# Reading a nanobody interface with ClpS, mutation by mutation

The target was the bacterial ATP-dependent Clp protease adapter protein ClpS: MPNDPEEKEGRQGDLATERERKVEKARRYKVVFHNDDYTTMEFVVLVLMKFFHRTETEATHIMLSVHHRGHGVAGVYTKDVAETKVAQVQDFAKEHGMPLRLTAEPE

The starting binder was a nanobody (VHH): EVQLVESGGRLVRTGGSLRLSCAASGFTVNSAFMGWFRQAPGKEREVVAAIARSRAFTYHADFVKGRFTISRDNAKNTVYLQMNSLKPEDTAVYYCAALRFVAGREVKFYWGQGTQVTVSS

In silico complex, binder last:
């Protein structure tokens, strides 16, 4: 065989892994709110304004999407920023007795 | 017709106290998410405190925790912001706001015209 699969796989794997890390760092992640039966609409609007800097109109529209469609996108960020916002918001929700769930998902 | 009228803003010294009032008409304050916002010159408007329709929760921003308290008087259809231990950085125009859930899927946000609070050294 002209190519050693293990040697090519190792070298190509290292380059692909490094490119995947660079792509992953640059890749945009959406922060998604998920509906539940206990988190209030008011709390969702507050979180969107406080943590995602949404205007009242934007926050209201996103909250309605969560309520009616089961989910809504709060914003799009780099992976590290999106994951940080998910953690901050879920901690804030816990402090206020809300089971609000957020995810960071590739765009 | 929905109206929100703020009052009580004035000049006070550092360490002083004020109570802001927001008289509502055209809806009942216990049927809306009520809040206080502020805007200092050159800064974005920021949430100060909020109170849910059913008293399910209240919120106070970290920069005012322990100093400001939002409350509601349903009989007077009025929301208050009690402001204690005032600092110069509290100087801003304070706005009352209401988020109302109107028939079906409509949600409307209403603003008062604001009341100026100035805290001198």
């Amino acid at each position: 065989m002209p190519n050693d699969p293990e040697e090519k796989e190792g070298r190509q794997g290292d380059l692909a892994t490094e490119r995947e890390r660079k792509v992953e760092k640059a890749r945009r992640y959406k922060v998604v709110f998920h509906n539940d039966d206990y988190t209030t609409m008011e709390f969702v609007v507050l979180v969107l304004m406080k943590f995602f800097h949404r205007t009242e109109t934007e926050a209201t529209h996103i909250m309605l999407s969560v309520h009616h469609r089961g989910h809504g996108v709060a914003g799009v960020y780099t992976k590290d920023v999106a994951e940080t916002k998910v953690a901050q918001v879920q901690d804030f929700a816990k402090e206020h007795g809300m089971p609000l769930r957020l995810t960071a998902e590739p765009e | 017709e929905v109206q929100l009228v703020e009052s009580g803003g004035r000049l006070v010294r550092t360490g002083g106290s004020l109570r802001l009032s927001c008289a509502a008409s055209g809806f009942t304050v216990n049927s809306a998410f009520m809040g206080w916002f502020r805007q200092a010159p050159g800064k974005e408007r920021e949430v100060v405190a909020a109170i849910a329709r059913s008293r399910a929760f209240t919120y106070h921003a970290d920069f005012v925790k322990g100093r400001f308290t939002i409350s509601r008087d349903n009989a007077k259809n009025t929301v208050y912001l009690q402001m204690n231990s005032l600092k110069p950085e509290d100087t801003a125009v304070y706005y009352c706001a209401a988020l109302r859930f109107v028939a079906g899927r409509e949600v409307k946000f209403y603003w008062g015209q604001g009341t100026q609070v100035t805290v001198s050294s």

The site was mostly helical, with hydrophobic target residues such as Val45, Leu46 and Met49 alongside the charged Glu42, Lys50 and Glu56. The binder's CDR1 and CDR2 loops covered the area around target Glu42 and Leu46, while CDR3 stretched from target Met41 to His68. Binder framework residues Phe37 and Trp111 met target Met49 and Glu56, respectively.

All structures here, and all gains, losses and ties, were computed rather than measured. Each mutant was compared with the parent sequence, meaning the best design up to that point. Mutations were always in the binder, and numbering is sequential along each chain, with no antibody scheme applied.

## 1. Phe109 to Tyr

Phe109 to Tyr: predicted binding deteriorated sharply versus the parent sequence. This CDR3 phenylalanine had rested against target Met49 and Glu56, whereas the mutant could not be placed reliably on ClpS. Tyrosine adds only a hydroxyl, which may have been buried without a suitable hydrogen-bond partner.

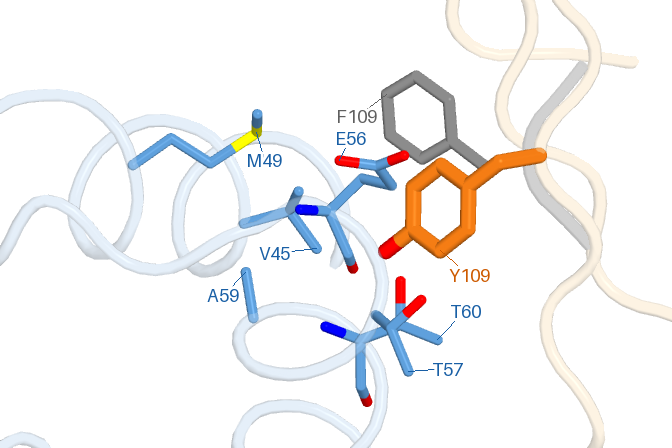
Phe109 to Tyr is overlaid on the parent's pose, with the old side chain gray, the new one orange, and target residues including Met49, Glu56 and Thr60 blue. Dashes in these pictures mark polar contacts in a single prediction; only those that persist from model to model count as bonds in the text.

## 2. Tyr59 to Trp

Tyr59 to Trp likely disfavored complex formation by a wide margin. In CDR2, the tyrosine had touched target Leu46, Lys50 and Phe92 and hydrogen-bonded to that lysine. No dependable binding arrangement emerged with tryptophan, whose larger ring may have fitted this patch poorly.

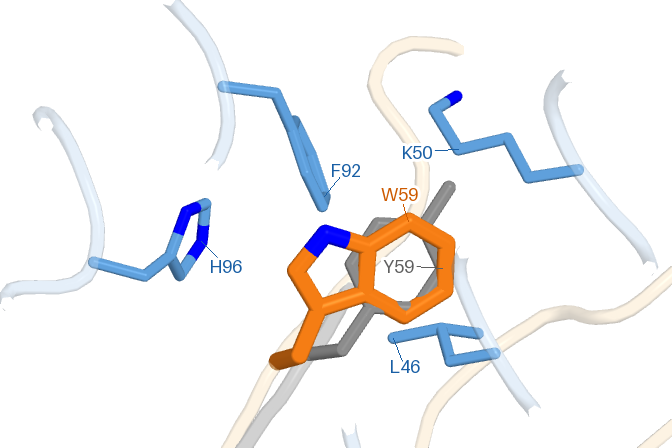
Tyr59 to Trp is shown with target Leu46, Lys50, Phe92 and His96.

## 3. Phe33 to Tyr and Thr58 to Ala

When Phe33 to Tyr and Thr58 to Ala were applied together, binding was predicted to weaken greatly. Binder Phe33, in CDR1, had lain against target Glu42 and Leu46, while Thr58 in CDR2 had only grazed target His96. The mutant's placement was uncertain. The added ring hydroxyl is a plausible cause, but the two mutations were not separated.

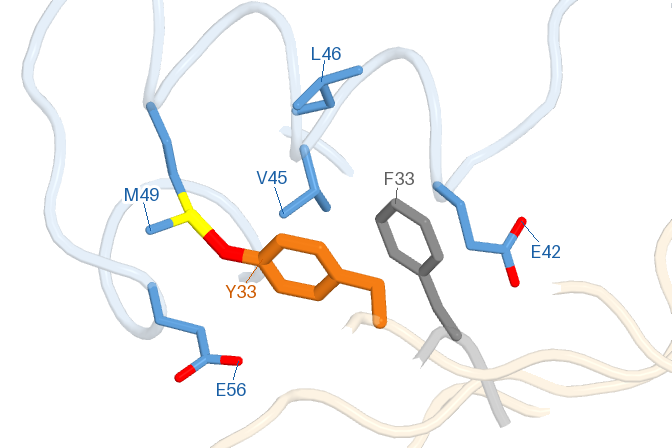
Phe33 to Tyr appears among target residues including Glu42, Val45 and Leu46.

## 4. Phe109 to Trp

The predicted effect of Phe109 to Trp on binding was strongly favorable, and this mutant became the parent sequence. Phenylalanine had contacted target Met49 and Glu56. Tryptophan gave up the first contact, kept the second, and added hydrogen bonds to the target's Glu56 backbone and Thr60.

Elsewhere, binder framework Arg45 gained a salt bridge to target Glu56, while binder Trp111 lost its hydrogen bond to that residue. Binder Phe33 and Arg105 also lost contact with target Leu46 and His68, respectively. Given tyrosine's result at position 109, geometry probably mattered: the indole may have put a donor where the phenol could not.

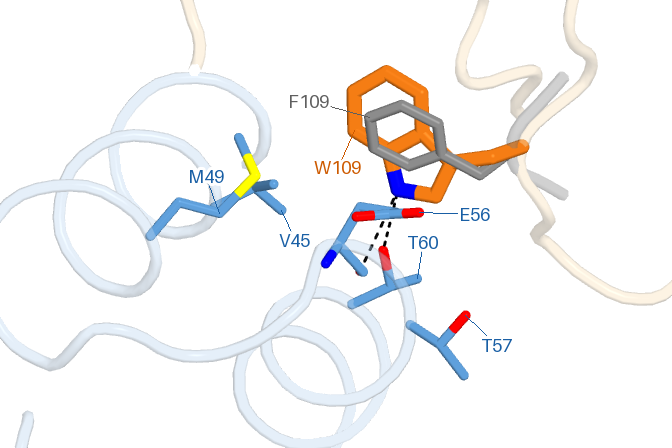
Phe109 to Trp is shown with target Val45, Met49, Glu56, Thr57 and Thr60.

## 5. Leu99 to Val

Leu99 to Val: modelled binding fell below that of the parent sequence. Leucine in CDR3 had reached target Val45, but valine made no lasting contact, presumably because it was too short. Binder Trp109 also lost its hydrogen bond to the target Glu56 backbone. New contacts from binder Phe101, Arg105 and Trp109 to target Met63, His68 and Val45, respectively, apparently did not compensate.

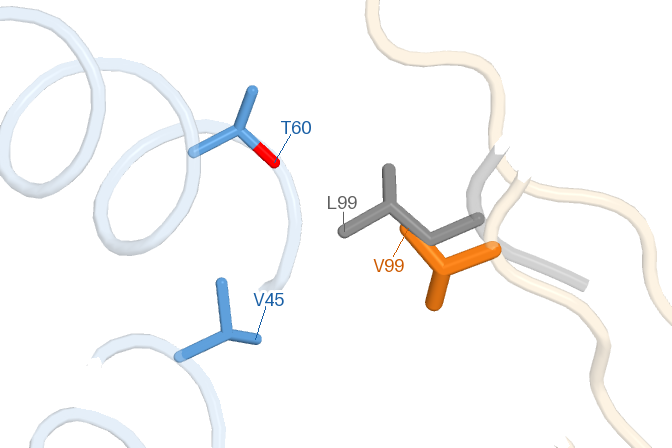
Leu99 to Val is drawn beside target Val45 and Thr60.

## 6. Arg53 to Trp

Arg53 to Trp likely made complex formation much less favorable. This CDR2 arginine had held target Glu42 through packing, a backbone hydrogen bond and a salt bridge. Tryptophan still touched and hydrogen-bonded to the glutamate, but offered no positive charge, a probable reason for the drop. Binder Phe57 and Phe101 also lost contact with target Glu42, although binder Phe33 and Val107 picked up target Leu46 and Met63.

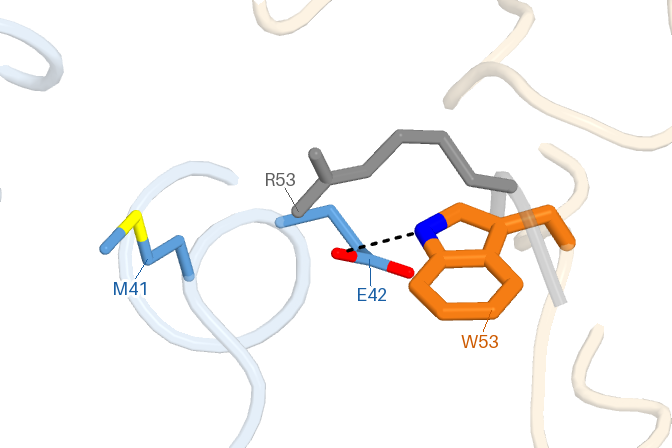
Arg53 to Trp is shown with target Met41 and Glu42.

## 7. Phe33 to Lys

With Phe33 changed to Lys, binding was expected to weaken severely. The ring had leaned on target Glu42, and the mutant had no trustworthy pose. Lysine beside glutamate can look attractive, but glutamate also has methylene groups to pack against, and a flat nonpolar ring may have suited that role better.

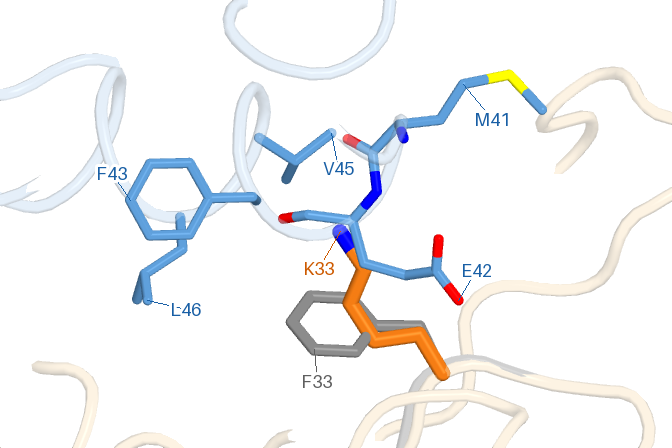
Phe33 to Lys is overlaid on the parent's pose near target residues including Glu42, Val45 and Leu46.

## 8. Ala103 to Ser and Gly104 to Ser

The computed effect of Ala103 to Ser with Gly104 to Ser was favorable, and both were carried into the parent sequence. Neither CDR3 position had made steady contact with ClpS. Afterward, binder Ser103 still made none, while Ser104 formed a hydrogen bond through its backbone to target His68. Replacing a flexible glycine may have steadied the loop, though neither mutation was tested alone.

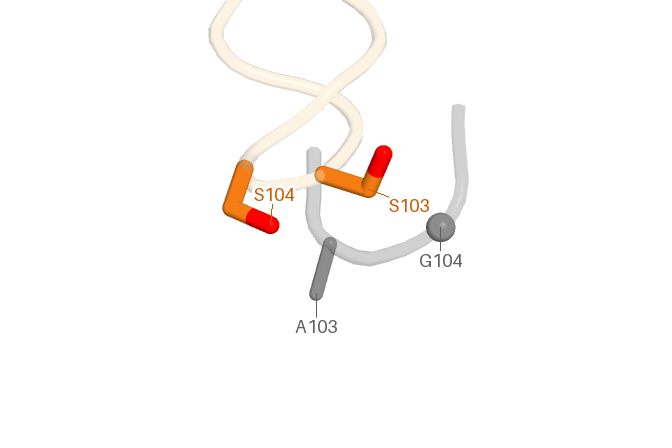
Ala103 to Ser and Gly104 to Ser are shown with the old binder overlaid on the new pose and no target residue close enough to draw.

## 9. Ser54 to Gly

Ser54 to Gly: predicted binding held roughly steady, and the parent sequence was kept. Neither residue at this CDR2 position touched the target consistently, suggesting that the serine side chain contributed little.

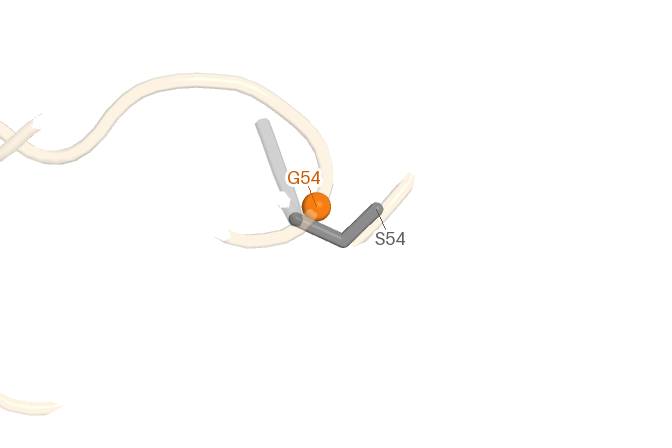
Ser54 to Gly appears with no target residue near enough to draw.

## 10. Tyr59 to Leu

Tyr59 to Leu likely disfavored the complex strongly. Leucine retained the contacts with target Leu46 and Lys50 but missed target Phe92. Binder Trp109 lost its hydrogen bond to the target Glu56 backbone, while binder Phe33 and Val47 gained contacts with target Leu46 and Met49. Hydrophobicity alone seemed insufficient at position 59, where tyrosine's reach and shape probably mattered.

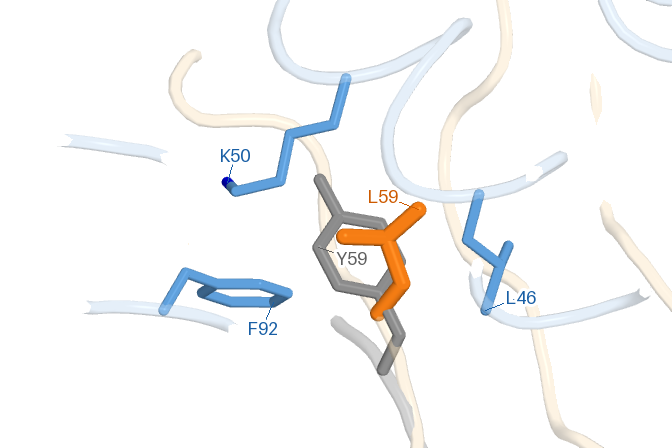
Tyr59 to Leu is shown with target Leu46, Lys50 and Phe92.

## 11. Arg53 to Ser

When Arg53 to Ser was applied, the modelled interaction weakened greatly. Serine kept the backbone hydrogen bond to target Glu42 but replaced the salt bridge with an ordinary hydrogen bond. Neighboring binder Ala52 also lost its contact with that glutamate. A short neutral donor was apparently a poor substitute for a long charged one.

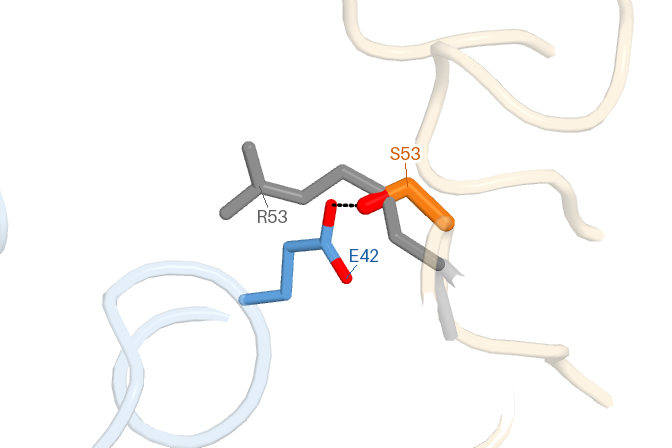
Arg53 to Ser is drawn beside target Glu42.

## 12. Tyr59 to Trp and Phe101 to Ile

The predicted effect of Tyr59 to Trp with Phe101 to Ile was strongly unfavorable. Tryptophan kept tyrosine's contacts with target Leu46, Lys50 and Phe92. In CDR3, Phe101 had touched target Met41 and Glu42, whereas isoleucine reached only the methionine.

Target Glu42 also lost packing from binder Ala52 and Phe57 and the backbone hydrogen bond from binder Arg53, although binder Trp109 gained target Met49. Loosening around the glutamate may explain the result. Tyr59 to Trp had already fared badly alone, so isoleucine's share remained unknown.

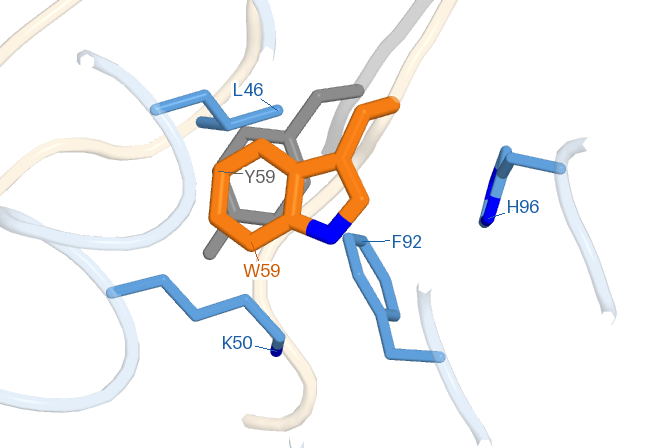
Tyr59 to Trp appears with target Leu46, Lys50, Phe92 and His96.

## 13. Ala56 to Asp

Ala56 to Asp: computed binding declined versus the parent sequence. This CDR2 position had no persistent target contact before or after, but adjacent binder Phe57 lost its contact with target Glu42. The new negative charge may have shifted the loop or repelled that glutamate from a distance.

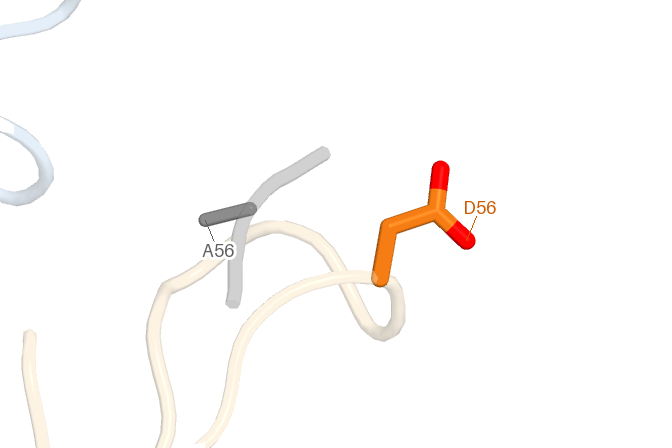
Ala56 to Asp is shown with the old binder overlaid on the new pose and no target residue within drawing range.

## 14. Phe33 to His

Phe33 to His likely hindered complex formation substantially. Histidine sat against target Glu42 as phenylalanine had, but binder Arg53 lost its backbone hydrogen bond to that residue. The smaller, more polar ring may have given poorer support to the cluster around the glutamate.

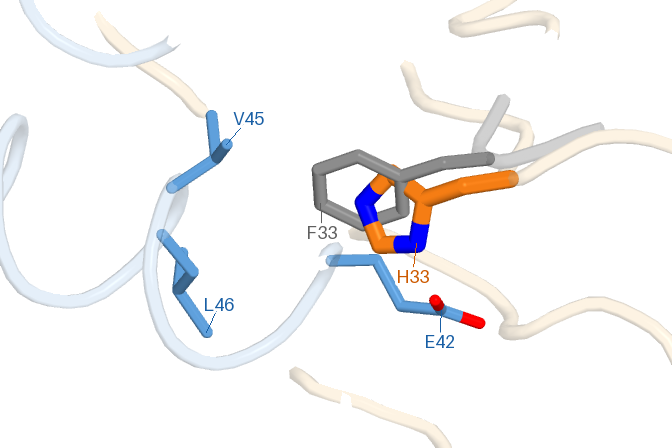
Phe33 to His is shown with target Glu42, Val45 and Leu46.

## 15. Val102 to Ile

When Val102 to Ile was applied, binding was predicted to strengthen, and the mutant became the parent sequence. Neither side chain at this CDR3 position engaged the target steadily, so the contacts did not explain the gain. An effect of the extra carbon on the loop's own packing is one possibility.

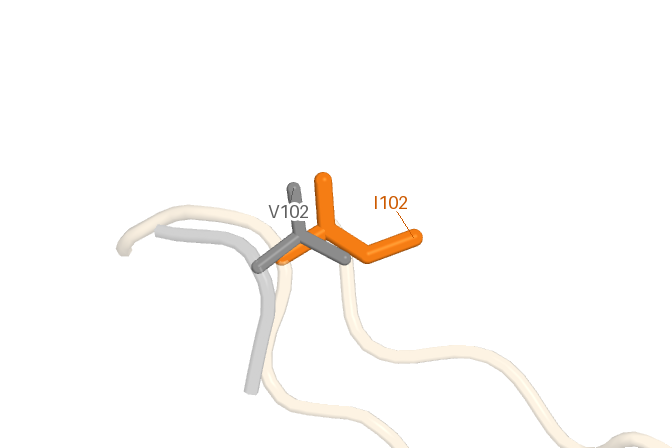
Val102 to Ile appears with no target residue close enough to include.

## 16. Arg53 to Ser

In the parent sequence now carrying Ile102, the computed effect of Arg53 to Ser was strongly unfavorable. Again the backbone hydrogen bond to target Glu42 survived, and a hydrogen bond replaced the salt bridge. Binder Phe101 gained contact with target Met63, seemingly too little to offset the missing charge pair.

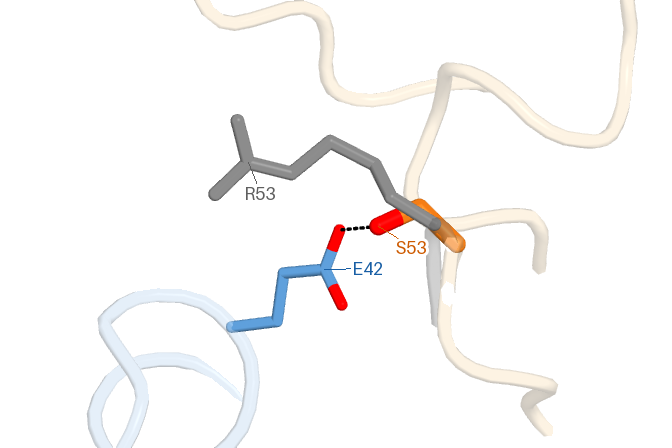
Arg53 to Ser is shown next to target Glu42.

## 17. Phe33 to Arg

Phe33 to Arg: predicted binding dropped far below that of the parent sequence. Where phenylalanine had packed against target Glu42, arginine yielded no reliable model of the complex. As with lysine, a flexible positive side chain appeared unable to replace the nonpolar ring.

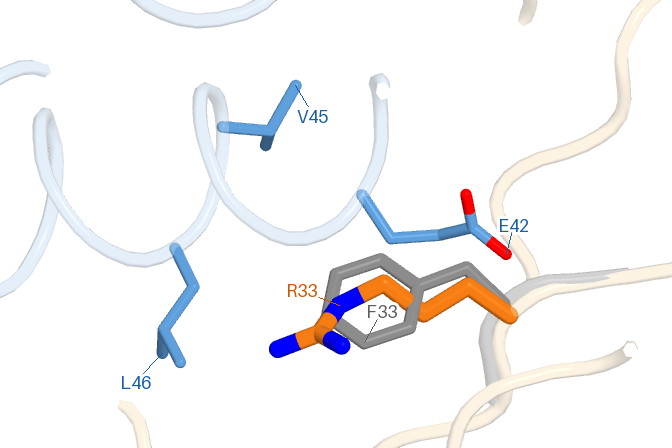
Phe33 to Arg is overlaid on the parent's pose with target Glu42, Val45 and Leu46.

## 18. Arg53 to Lys and Arg105 to Leu

Arg53 to Lys with Arg105 to Leu likely disfavored complex formation heavily. Binder Arg53 had made a salt bridge and backbone hydrogen bond to target Glu42, which lysine only brushed. In CDR3, Arg105 had rested on target His68, which leucine scarcely reached. Lysine preserved the charge, so arginine's length and guanidinium geometry may also have mattered, but the loss could not be assigned to either mutation alone.

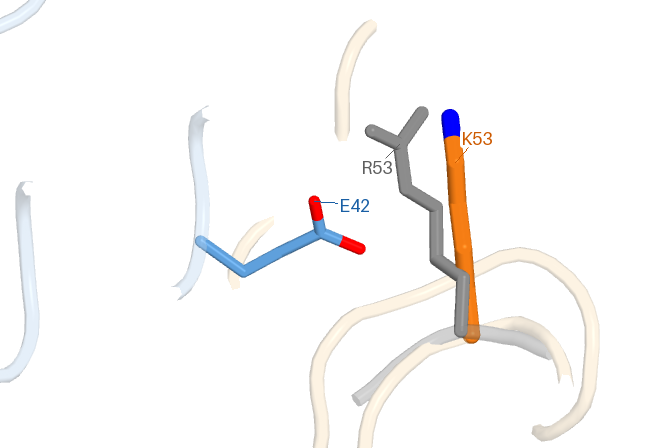
Arg53 to Lys is drawn with target Glu42.

## The best design and what ClpS wants from a binder

The highest-ranked sequence was: EVQLVESGGRLVRTGGSLRLSCAASGFTVNSAFMGWFRQAPGKEREVVAAIARSRAFTYHADFVKGRFTISRDNAKNTVYLQMNSLKPEDTAVYYCAALRFISSREVKWYWGQGTQVTVSS

It carried Val102 to Ile, Ala103 to Ser, Gly104 to Ser and Phe109 to Trp. It was predicted to bind far better than the start, and its interface was modelled with confidence.

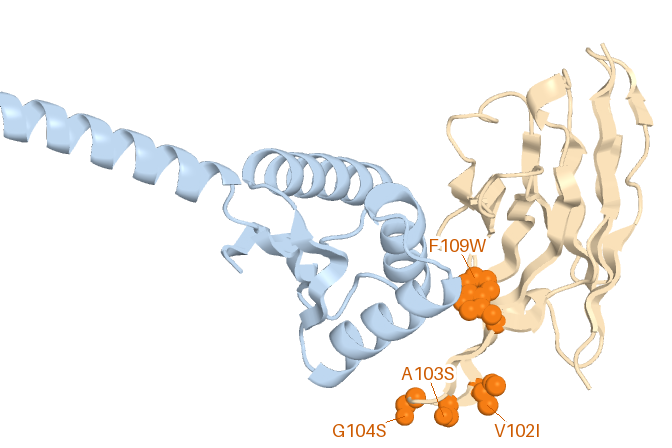
The whole final complex is shown with the target pale blue, the binder pale orange, and side chains differing from the start as orange spheres.

Around target Glu42, the predictions favored one well-placed charge surrounded by nonpolar packing. Binder Arg53 supplied the salt bridge, with Phe33, Ala52, Phe57 and Phe101 providing the packing. Nearby, they preferred binder Tyr59 across target Leu46, Lys50 and Phe92, and binder Leu99 for its reach to target Val45.

At target Glu56 and Thr60, they favored binder Trp109, a broad aromatic able to donate a hydrogen bond. The binder's framework took part too: Arg45 and Asp62 formed salt bridges with target Glu56 and Lys50, while binder Phe37 and Trp111 added packing. In CDR3, Ile102 and the Ser103 and Ser104 pair were preferred, possibly for the shape they gave the loop near target His68.

The predictions argued against polar or charged replacements for binder Phe33, neutral residues at 53, leucine or tryptophan at 59, aspartate at 56, valine at 99 and tyrosine at 109. Even substitutions that looked conservative could carry a large predicted cost, so reach and hydrogen-bond geometry deserve as much attention here as residue class.